Target, a MarR family winged helix-turn-helix transcriptional regulator from Micrococcales: MPAPDVPVQLQLDNQLCFALYRASRAVIRSYGPVLDELGITYVQYLALLVLWQDAPLAVGAVGARLHLETSTLTPLLKRMEESGLVTRTRDPQDERRVLIDLTPQGWAMQDQARGVPEQVYSCFGLAPDEARRLHLTLTELADTLEGVTGAEDRPSAR

Starting binder, a nanobody (VHH) of 120 residues: QVQLVESGGGLVQPGGSLRLSCAASGFTFKYRYMSWVRQAPGEGFEWVSSIAGVGKIYDGDSAKGRFTTSRDDAKNTLYLQMSNLQPEDTGVYYCATEPGWGVKPGEISWGQGTQVTVSS

Here is the predicted structure of the unmutated complex.
Amino acid sequence: MPAPDVPVQLQLDNQLCFALYRASRAVIRSYGPVLDELGITYVQYLALLVLWQDAPLAVGAVGARLHLETSTLTPLLKRMEESGLVTRTRDPQDERRVLIDLTPQGWAMQDQARGVPEQVYSCFGLAPDEARRLHLTLTELADTLEGVTGAEDRPSAR
Amino acid sequence: QVQLVESGGGLVQPGGSLRLSCAASGFTFKYRYMSWVRQAPGEGFEWVSSIAGVGKIYDGDSAKGRFTTSRDDAKNTLYLQMSNLQPEDTGVYYCATEPGWGVKPGEISWGQGTQVTVSS
Repeated sequence: MPAPDVPVQLQLDNQLCFALYRASRAVIRSYGPVLDELGITYVQYLALLVLWQDAPLAVGAVGARLHLETSTLTPLLKRMEESGLVTRTRDPQDERRVLIDLTPQGWAMQDQARGVPEQVYSCFGLAPDEARRLHLTLTELADTLEGVTGAEDRPSAR
Repeated sequence: QVQLVESGGGLVQPGGSLRLSCAASGFTFKYRYMSWVRQAPGEGFEWVSSIAGVGKIYDGDSAKGRFTTSRDDAKNTLYLQMSNLQPEDTGVYYCATEPGWGVKPGEISWGQGTQVTVSS
């Protein structure tokens, strides 16, 4: 017996959101071989990207940059400290805050990671301008869904 | 430092064939998106084709059906096999590459070009 007709809007192949979900998982998986050589996970890599730019930072500030909750970050940062990549110290200016800073090993990882983006993106098959447009589109989608309030403070530049 | 050196151009009759090469150095070739671009006398630049690090090929309208783009990652060399050349294909052919991992475009690196002339 043939399957019943499923409305077009409920067919899996017509789901934009599933395409996004599937692509996201595939992208993160593609980092596996590259990051295994560095001994870090994808989310540890993201934390390093933030810290290389702005360390030292309070845990909350790292979370704001990554759009992650403190409850997700604290065990991650503890593991990074155990691996020798970061230090976690109480802020002497505000004892309620824990500051995250890079160790010499954590800084040295930046040089080892220089090739990661090009190596991973080489697997995507996208032209550079296609990749930039996709990046902007996904950023705009995330900003819209998260209700970024800062966008209205700036003249035109979106 | 990025270096791109094209070769293989020359004079050919209409309907003829040429194979262009681009020797690359100064970057990790196997990961890099590489392009062929040409410029006819008195014209702007025209994108001919590109090839991604995974080997996926993108052809411009002028290349479809006549030109084959390939790469040899062991030799750090990009190739353009051109067939059925016509006078309209006359121009300087460049290889080019851009690091493409940021929101802003990277600086494009160009070779010096190789002249292709199609004439009776």

The site comprised two helical stretches of the target, E118 to C123 and P128 to L136, and the connecting loop of G125, L126 and A127. Residues are numbered sequentially along each chain, without an antibody numbering scheme. All structures here were predicted by computer, and every outcome is a calculated assessment of the interface rather than a measurement.

In the starting nanobody, CDR1 placed Y31 and R32 against the first helical stretch and Y33 across the loop. CDR2 met the target's C123 and G125 through V54, A52 and Y58. CDR3 set W101 beside the target's Y121 and reached the second stretch through E98, V103 and P105. Each round of substitutions in the binder was compared with the reference, meaning the best design up to that point.

Round 1 made Y58→R in CDR2. Given this substitution, the model expected improved binding, and the variant became the reference. The tyrosine had formed a hydrogen bond to the backbone of the target's G125. Arginine preserved that bond and added a salt bridge to the target's E130. Its long side chain ends in a positively charged group that can donate several hydrogen bonds, which probably suited a spot with both backbone and a carboxylate in reach.

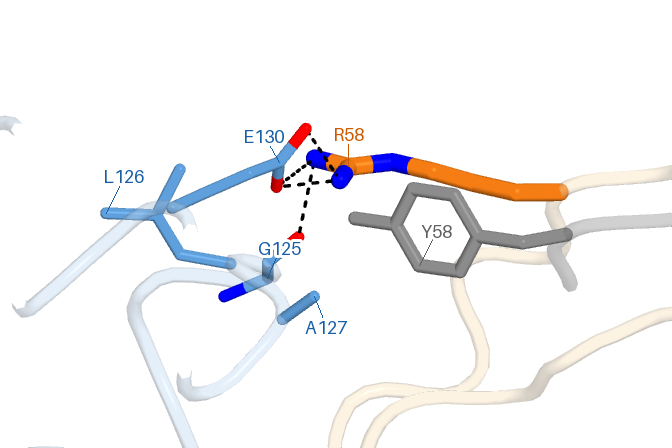
Y58→R beside target residues G125, L126, A127 and E130, with the old side chain gray, the new one orange and the target's residues blue. The close-ups each come from a single predicted structure, whose polar contacts are dashed; the text goes by what most predictions agree on, which may be fewer bonds.

Round 2 assessed Y33→D/R58→F/G100→Y/G102→D, and its predicted binding was far weaker than that of the reference. The model could not place the variant reliably, so there were no new contacts to read. The binder had given up the ring covering the target's L126, A127 and P128, as well as the charge paired with E130. Two CDR3 glycines at the edge of the interface had also acquired side chains. Any of these changes could have contributed.

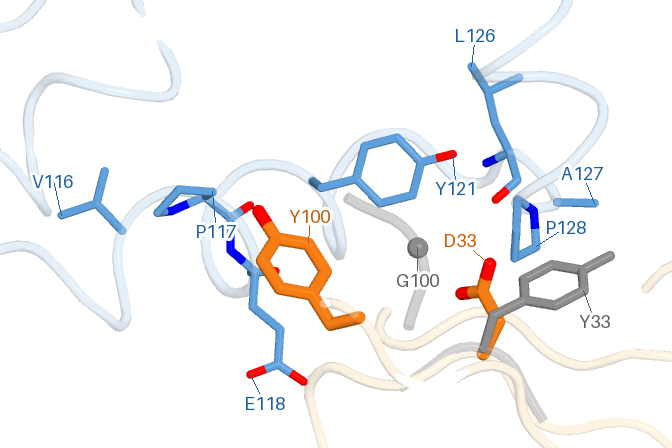
Y33→D and G100→Y, with the variant laid onto the earlier design's pose, near target residues V116 to E118, Y121 and L126 to P128.

Round 3 tested Y33→L alone. With this change in CDR1, binding was likely to be much poorer, and again no dependable pose emerged. Leucine is hydrophobic, like the target's L126, A127 and P128 on which the tyrosine had rested, but it is branched and has no flat face. The inference was that this patch needed the shape and reach of an aromatic ring.

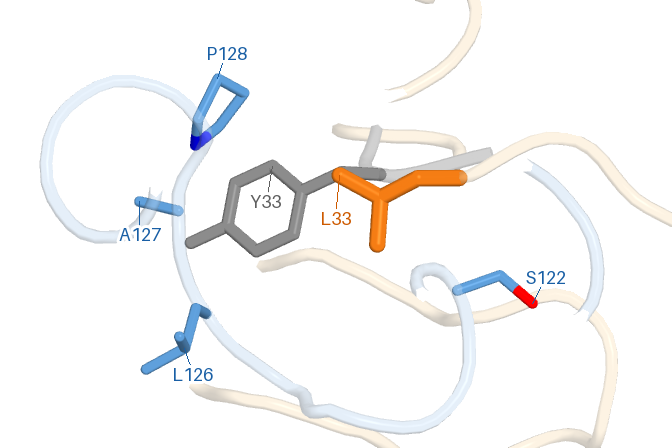
Y33→L near target residues S122, L126, A127 and P128.

Round 4 combined T28→N/Y31→L/V54→F/R58→K, which I would call a heavy loser for predicted binding. The placement of the complex became uncertain. In the reference, binder T28 had only grazed the target's E118, whereas Y31 had lain along E118, Q119 and S122. V54 had touched the target's C123 and made a backbone hydrogen bond with S122. Lysine kept the charge at position 58, but its merits could not be judged among so many changes.

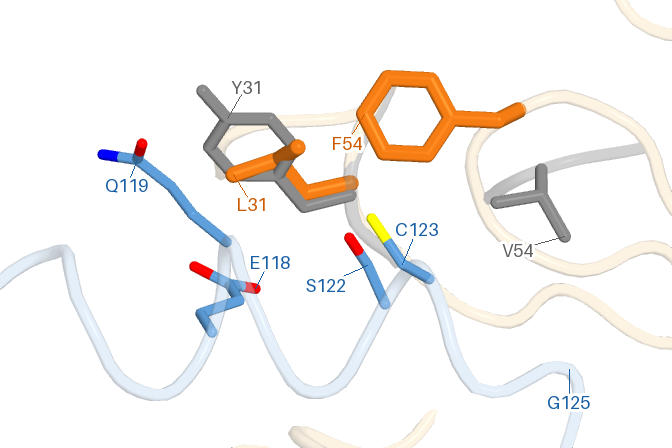
Y31→L and V54→F near target residues E118, Q119, S122, C123 and G125.

Round 5 introduced V54→I/R58→N/E98→R/P105→V. Given these substitutions, the model expected greatly diminished binding and offered no trustworthy arrangement of the two chains. Binder E98 had formed a salt bridge with the target's R132, against which P105 had also rested. Arginine at 98 would put like charges together there, while asparagine at 58 could not form the salt bridge to E130. Electrostatics was thus a plausible cause, though it was not isolated.

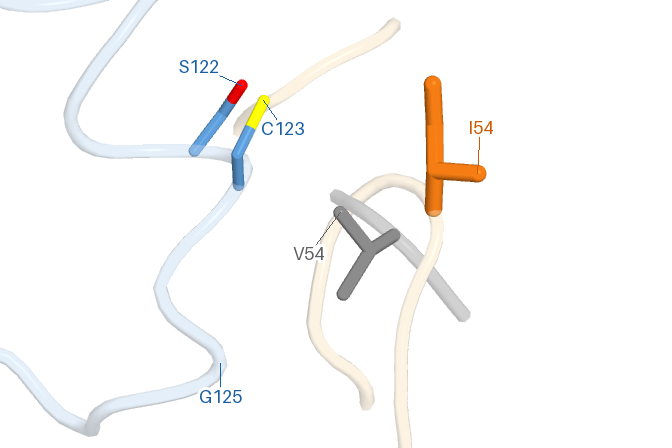
V54→I, with the variant laid onto the earlier design's pose, near target residues S122, C123 and G125.

Round 6 examined Y31→F, whose computed binding was on par with that of the reference. Phenylalanine lay against the target's E118, Q119 and S122 just as tyrosine had, but lacked the hydrogen bond to Q119. That bond therefore seemed dispensable. An exposed hydrogen bond often earns little, because both partners could otherwise bond to water.

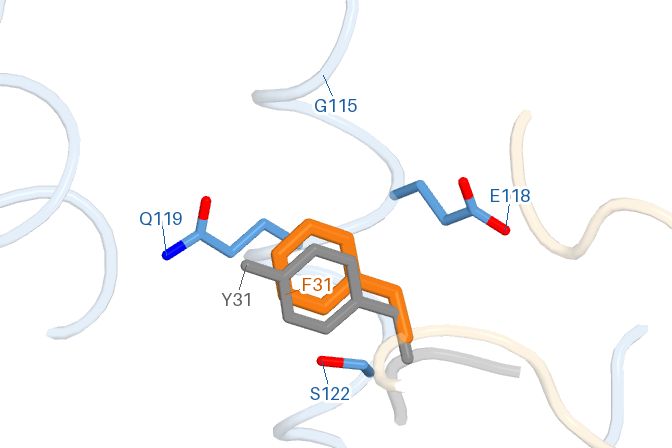
Y31→F beside target residues G115, E118, Q119 and S122.

Round 7 tried G100→I in CDR3, and with it binding was likely to be comparable. Glycine had scarcely reached the target's Y121, P128 and A131, while isoleucine made proper contact with them. This largely nonpolar surface evidently had room for a branched side chain, although the contacts did not explain why filling it brought no gain. The reference kept its glycine.

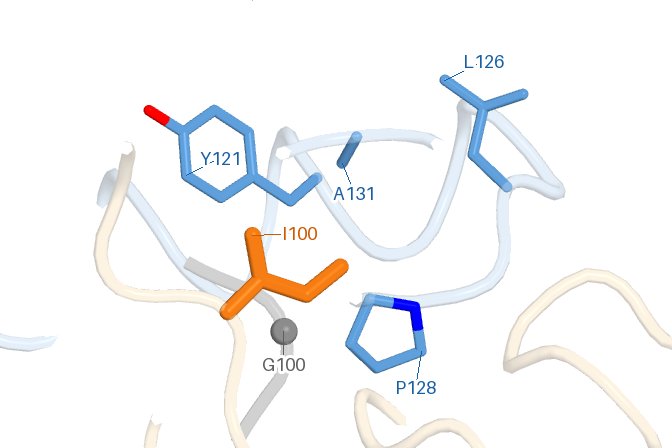
G100→I among target residues Y121, L126, P128 and A131.

Round 8 made V103→E, which I would call a loser for predicted binding. In this reference the CDR3 valine only brushed the target's R132. One might have imagined glutamate pairing with that arginine, but it found no lasting partner on the target. So small a change in contacts did little to explain the decline.

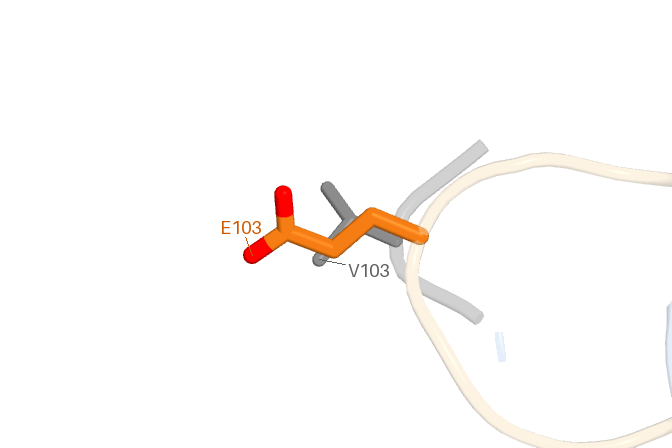
V103→E, with no target residue close enough to be drawn.

Round 9 brought together Y33→R/G53→L/V54→I/G100→E. Given this set, the model expected sharply diminished binding, and it could not settle on a pose. Charged side chains had replaced both the ring over the target's L126 to P128 and the glycine near Y121 and A131. CDR2 had also grown bulkier beside the target's S122 and C123. Losing the ring might have sufficed, judging from round 3, so little could be concluded about the other substitutions.

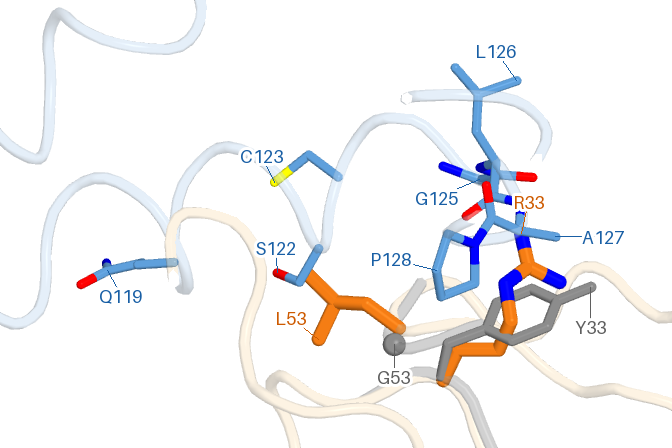
Y33→R and G53→L, with the variant laid onto the earlier design's pose, near target residues Q119, S122, C123 and G125 to P128.

Round 10 assessed Y31→N, and its predicted binding was weaker than that of the reference. Asparagine still touched the target's E118 and Q119, but lost the contact with S122 and the hydrogen bond to Q119. Phenylalanine had lost the same bond without penalty, so the likelier cause was that a short, polar side chain covered less of the helix.

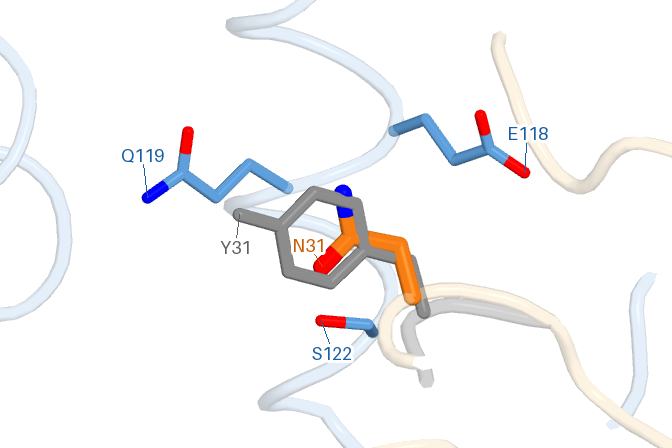
Y31→N beside target residues E118, Q119 and S122.

Round 11 tested G106→T. With this CDR3 substitution, binding was likely to be about the same, and it was not retained. Glycine and threonine alike made only glancing contact with the target's R132, as befitted a position on the rim of the interface.

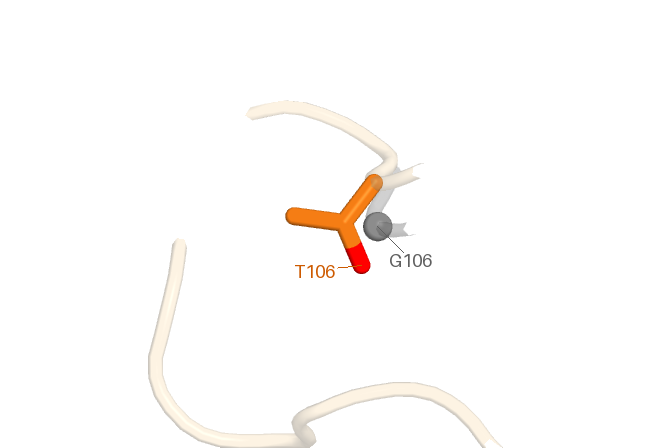
G106→T, with no target residue close enough to be drawn.

Round 12 made G53→A in CDR2, which I would call a winner for predicted binding. Glycine had hardly met the target's S122, whereas the methyl group of alanine sat against it. The methyl probably filled a small gap, and since alanine is less flexible than glycine, it may also have steadied the loop. The new reference carried A53 together with R58.

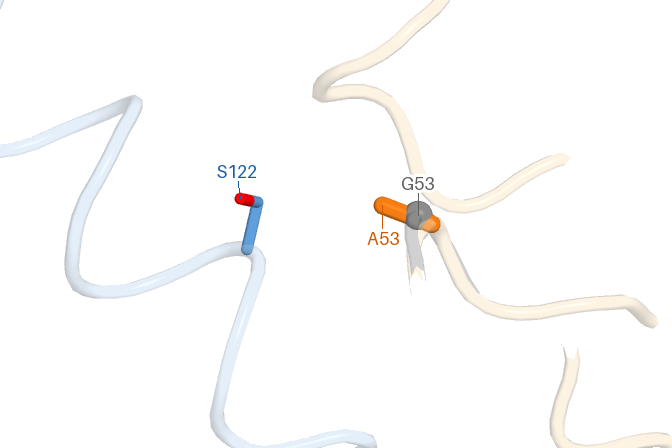
G53→A beside target residue S122.

Round 13 returned to V103→E on this new background. Given the substitution, the model expected diminished binding. Here the valine had been resting on the target's H135 and L136, and glutamate instead ended up near the target's E118, a like charge. The interface rearranged as well: binder R32 lost its salt bridge to E118, and binder W101 left E118, gaining a hydrogen bond to Y121 and contacts with A131 and R132. Repulsion may have contributed here, but both tests together suggested more generally that an acid suited position 103 less well than a nonpolar residue.

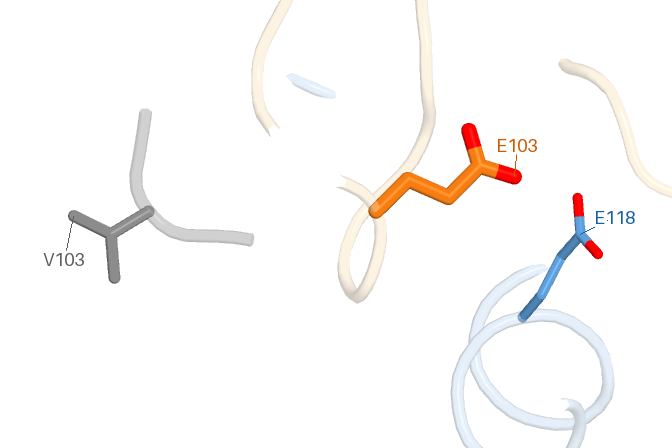
V103→E, with the old binder laid onto the new pose, near target residue E118.

Round 14 examined R32→L/Y33→G/A52→L/A53→N, whose computed binding was far weaker than that of the reference. No credible pose was obtained. In CDR1, the changes removed the charge that paired with the target's E118 and the ring that covered L126 to P128. In CDR2, larger residues replaced the alanines lying against the target's G125 and S122. Lost contacts and crowding were both possible explanations.

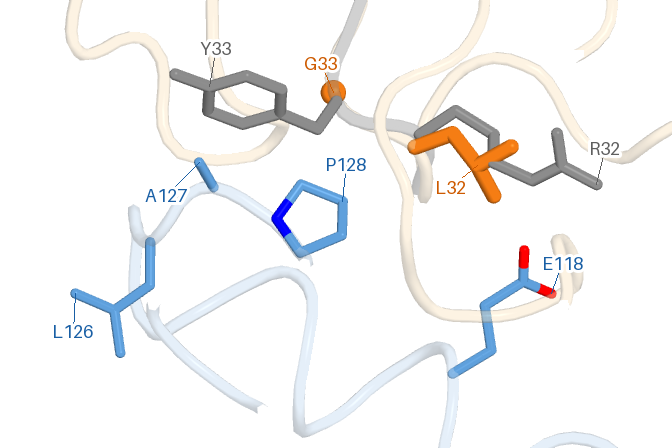
Y33→G and R32→L, with the variant laid onto the earlier design's pose, near target residues E118, L126, A127 and P128.

Round 15 combined Y33→F/V54→F/K56→E/K104→D, and with these binding was likely to be much poorer. Binder F33 kept the target's A127 and P128 but lost L126. F54 still met C123, while the neighbouring A52 came away from G125. The residues at 56 and 104 remained marginal, near the target's G125 and R132 respectively. Extra bulk at 54 may have displaced CDR2, and the two charge reversals may have acted at a distance, but no single substitution could be blamed.

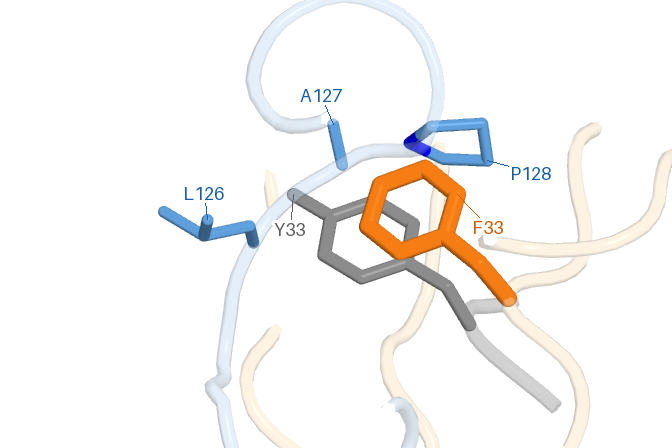
Y33→F beside target residues L126, A127 and P128.

Round 16 introduced Y31→Q/R32→Y/V54→I/P99→Y, which I would call a loser by a wide margin for predicted binding. Binder Q31 kept the contacts along the helix without the hydrogen bond to the target's Q119. Y32 touched the target's E118 and hydrogen-bonded to it in place of the salt bridge, and I54 reached G125 as well as C123. Y99 found no stable contact where proline had skirted P128 and R132. The contacts alone hardly accounted for so large a drop, though the lost charge pair and the removal of a loop-stiffening proline were candidates.

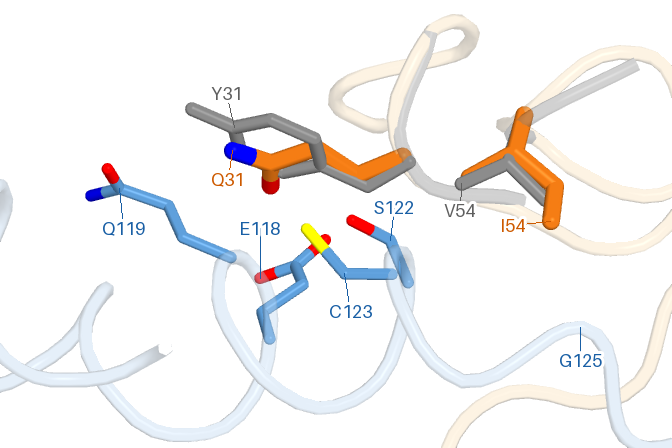
Y31→Q and V54→I near target residues E118, Q119, S122, C123 and G125.

Round 17 made Y31→F/Y33→F/G100→I/W101→Y. Given these substitutions, the model expected improved binding, and all four passed into the reference. Binder F31 kept its place on the helix without bonding to Q119, F33 covered the target's L126, A127 and P128, and I100 settled against Y121, P128 and A131. Y101 made no persistent contact where tryptophan had lain on E118 and Y121, while binder V103 gained a backbone hydrogen bond to the target's H135. Perhaps CDR3 had seated itself differently. Y31→F and G100→I had each been neutral on an earlier reference, and the other two were never tested alone, so the credit belonged to the combination.

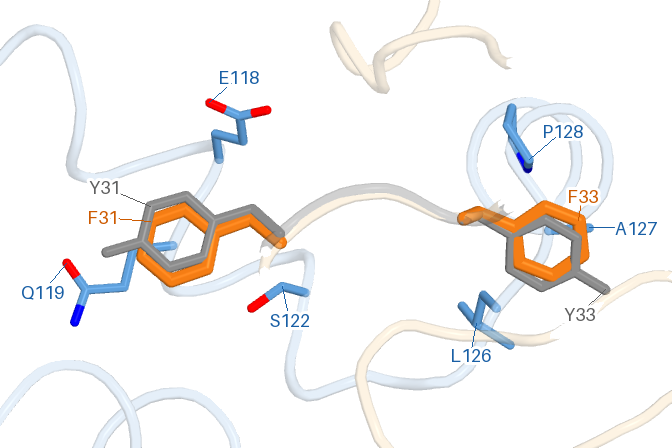
Y31→F and Y33→F beside target residues E118, Q119, S122, L126, A127 and P128.

Round 18 assessed F31→Y/A52→S/I100→P/Y101→W, and its predicted binding was weaker than that of the reference. Binder Y31 regained the hydrogen bond to the target's Q119, W101 returned to E118 and Y121, and S52 touched G125 as alanine had. However, P100 retained only Y121, losing P128 and A131, and V103 lost both its backbone hydrogen bond and its contacts with H135 and L136. A looser hold of CDR3 on the second helical stretch may have outweighed what was restored.

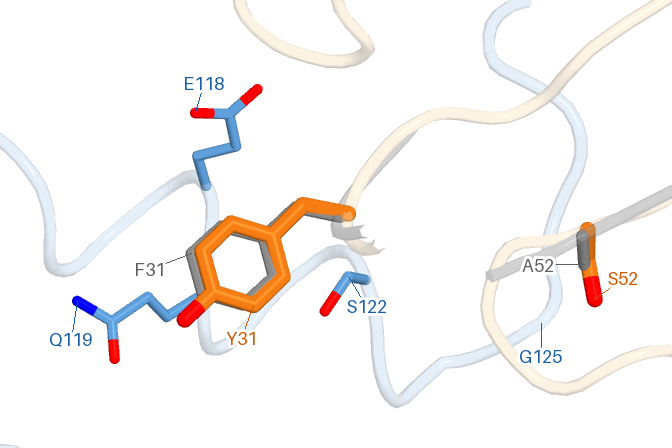
F31→Y and A52→S near target residues E118, Q119, S122 and G125.

The best design overall was that of round 17, carrying Y31→F/Y33→F/G53→A/Y58→R/G100→I/W101→Y. It was predicted to bind far better than the starting nanobody, with moderate confidence in the modelled interface.

Its sequence: QVQLVESGGGLVQPGGSLRLSCAASGFTFKFRFMSWVRQAPGEGFEWVSSIAAVGKIRDGDSAKGRFTTSRDDAKNTLYLQMSNLQPEDTGVYYCATEPIYGVKPGEISWGQGTQVTVSS

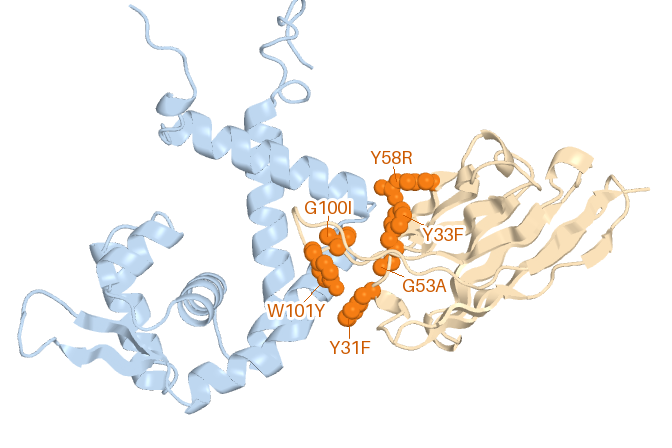
The whole final complex, with the target pale blue, the binder pale orange and the side chains that differ from the start as orange spheres.

For this target, the predictions favored aromatic rings at binder positions 31 and 33, the first along the target's E118, Q119 and S122 and the second over L126, A127 and P128. Neither needed a hydroxyl in the best design. They favored arginine at 58, serving both the G125 backbone and E130, and a small alanine at 53 against S122. The best design also retained the salt bridges from binder R32 to E118 and from binder E98 to R132, with compact A52 and V54 against G125 and C123, although these positions were never varied singly. In CDR3, nonpolar I100, V103 and P105 covered the target surface from Y121 to L136.

The clearest things to avoid, according to the predictions, were leucine in place of the ring at 33, a short polar residue such as asparagine at 31, and glutamate at 103. Variants that enlarged position 54 or removed a salt bridge also fared poorly, but since they always carried other substitutions, those warnings were less certain.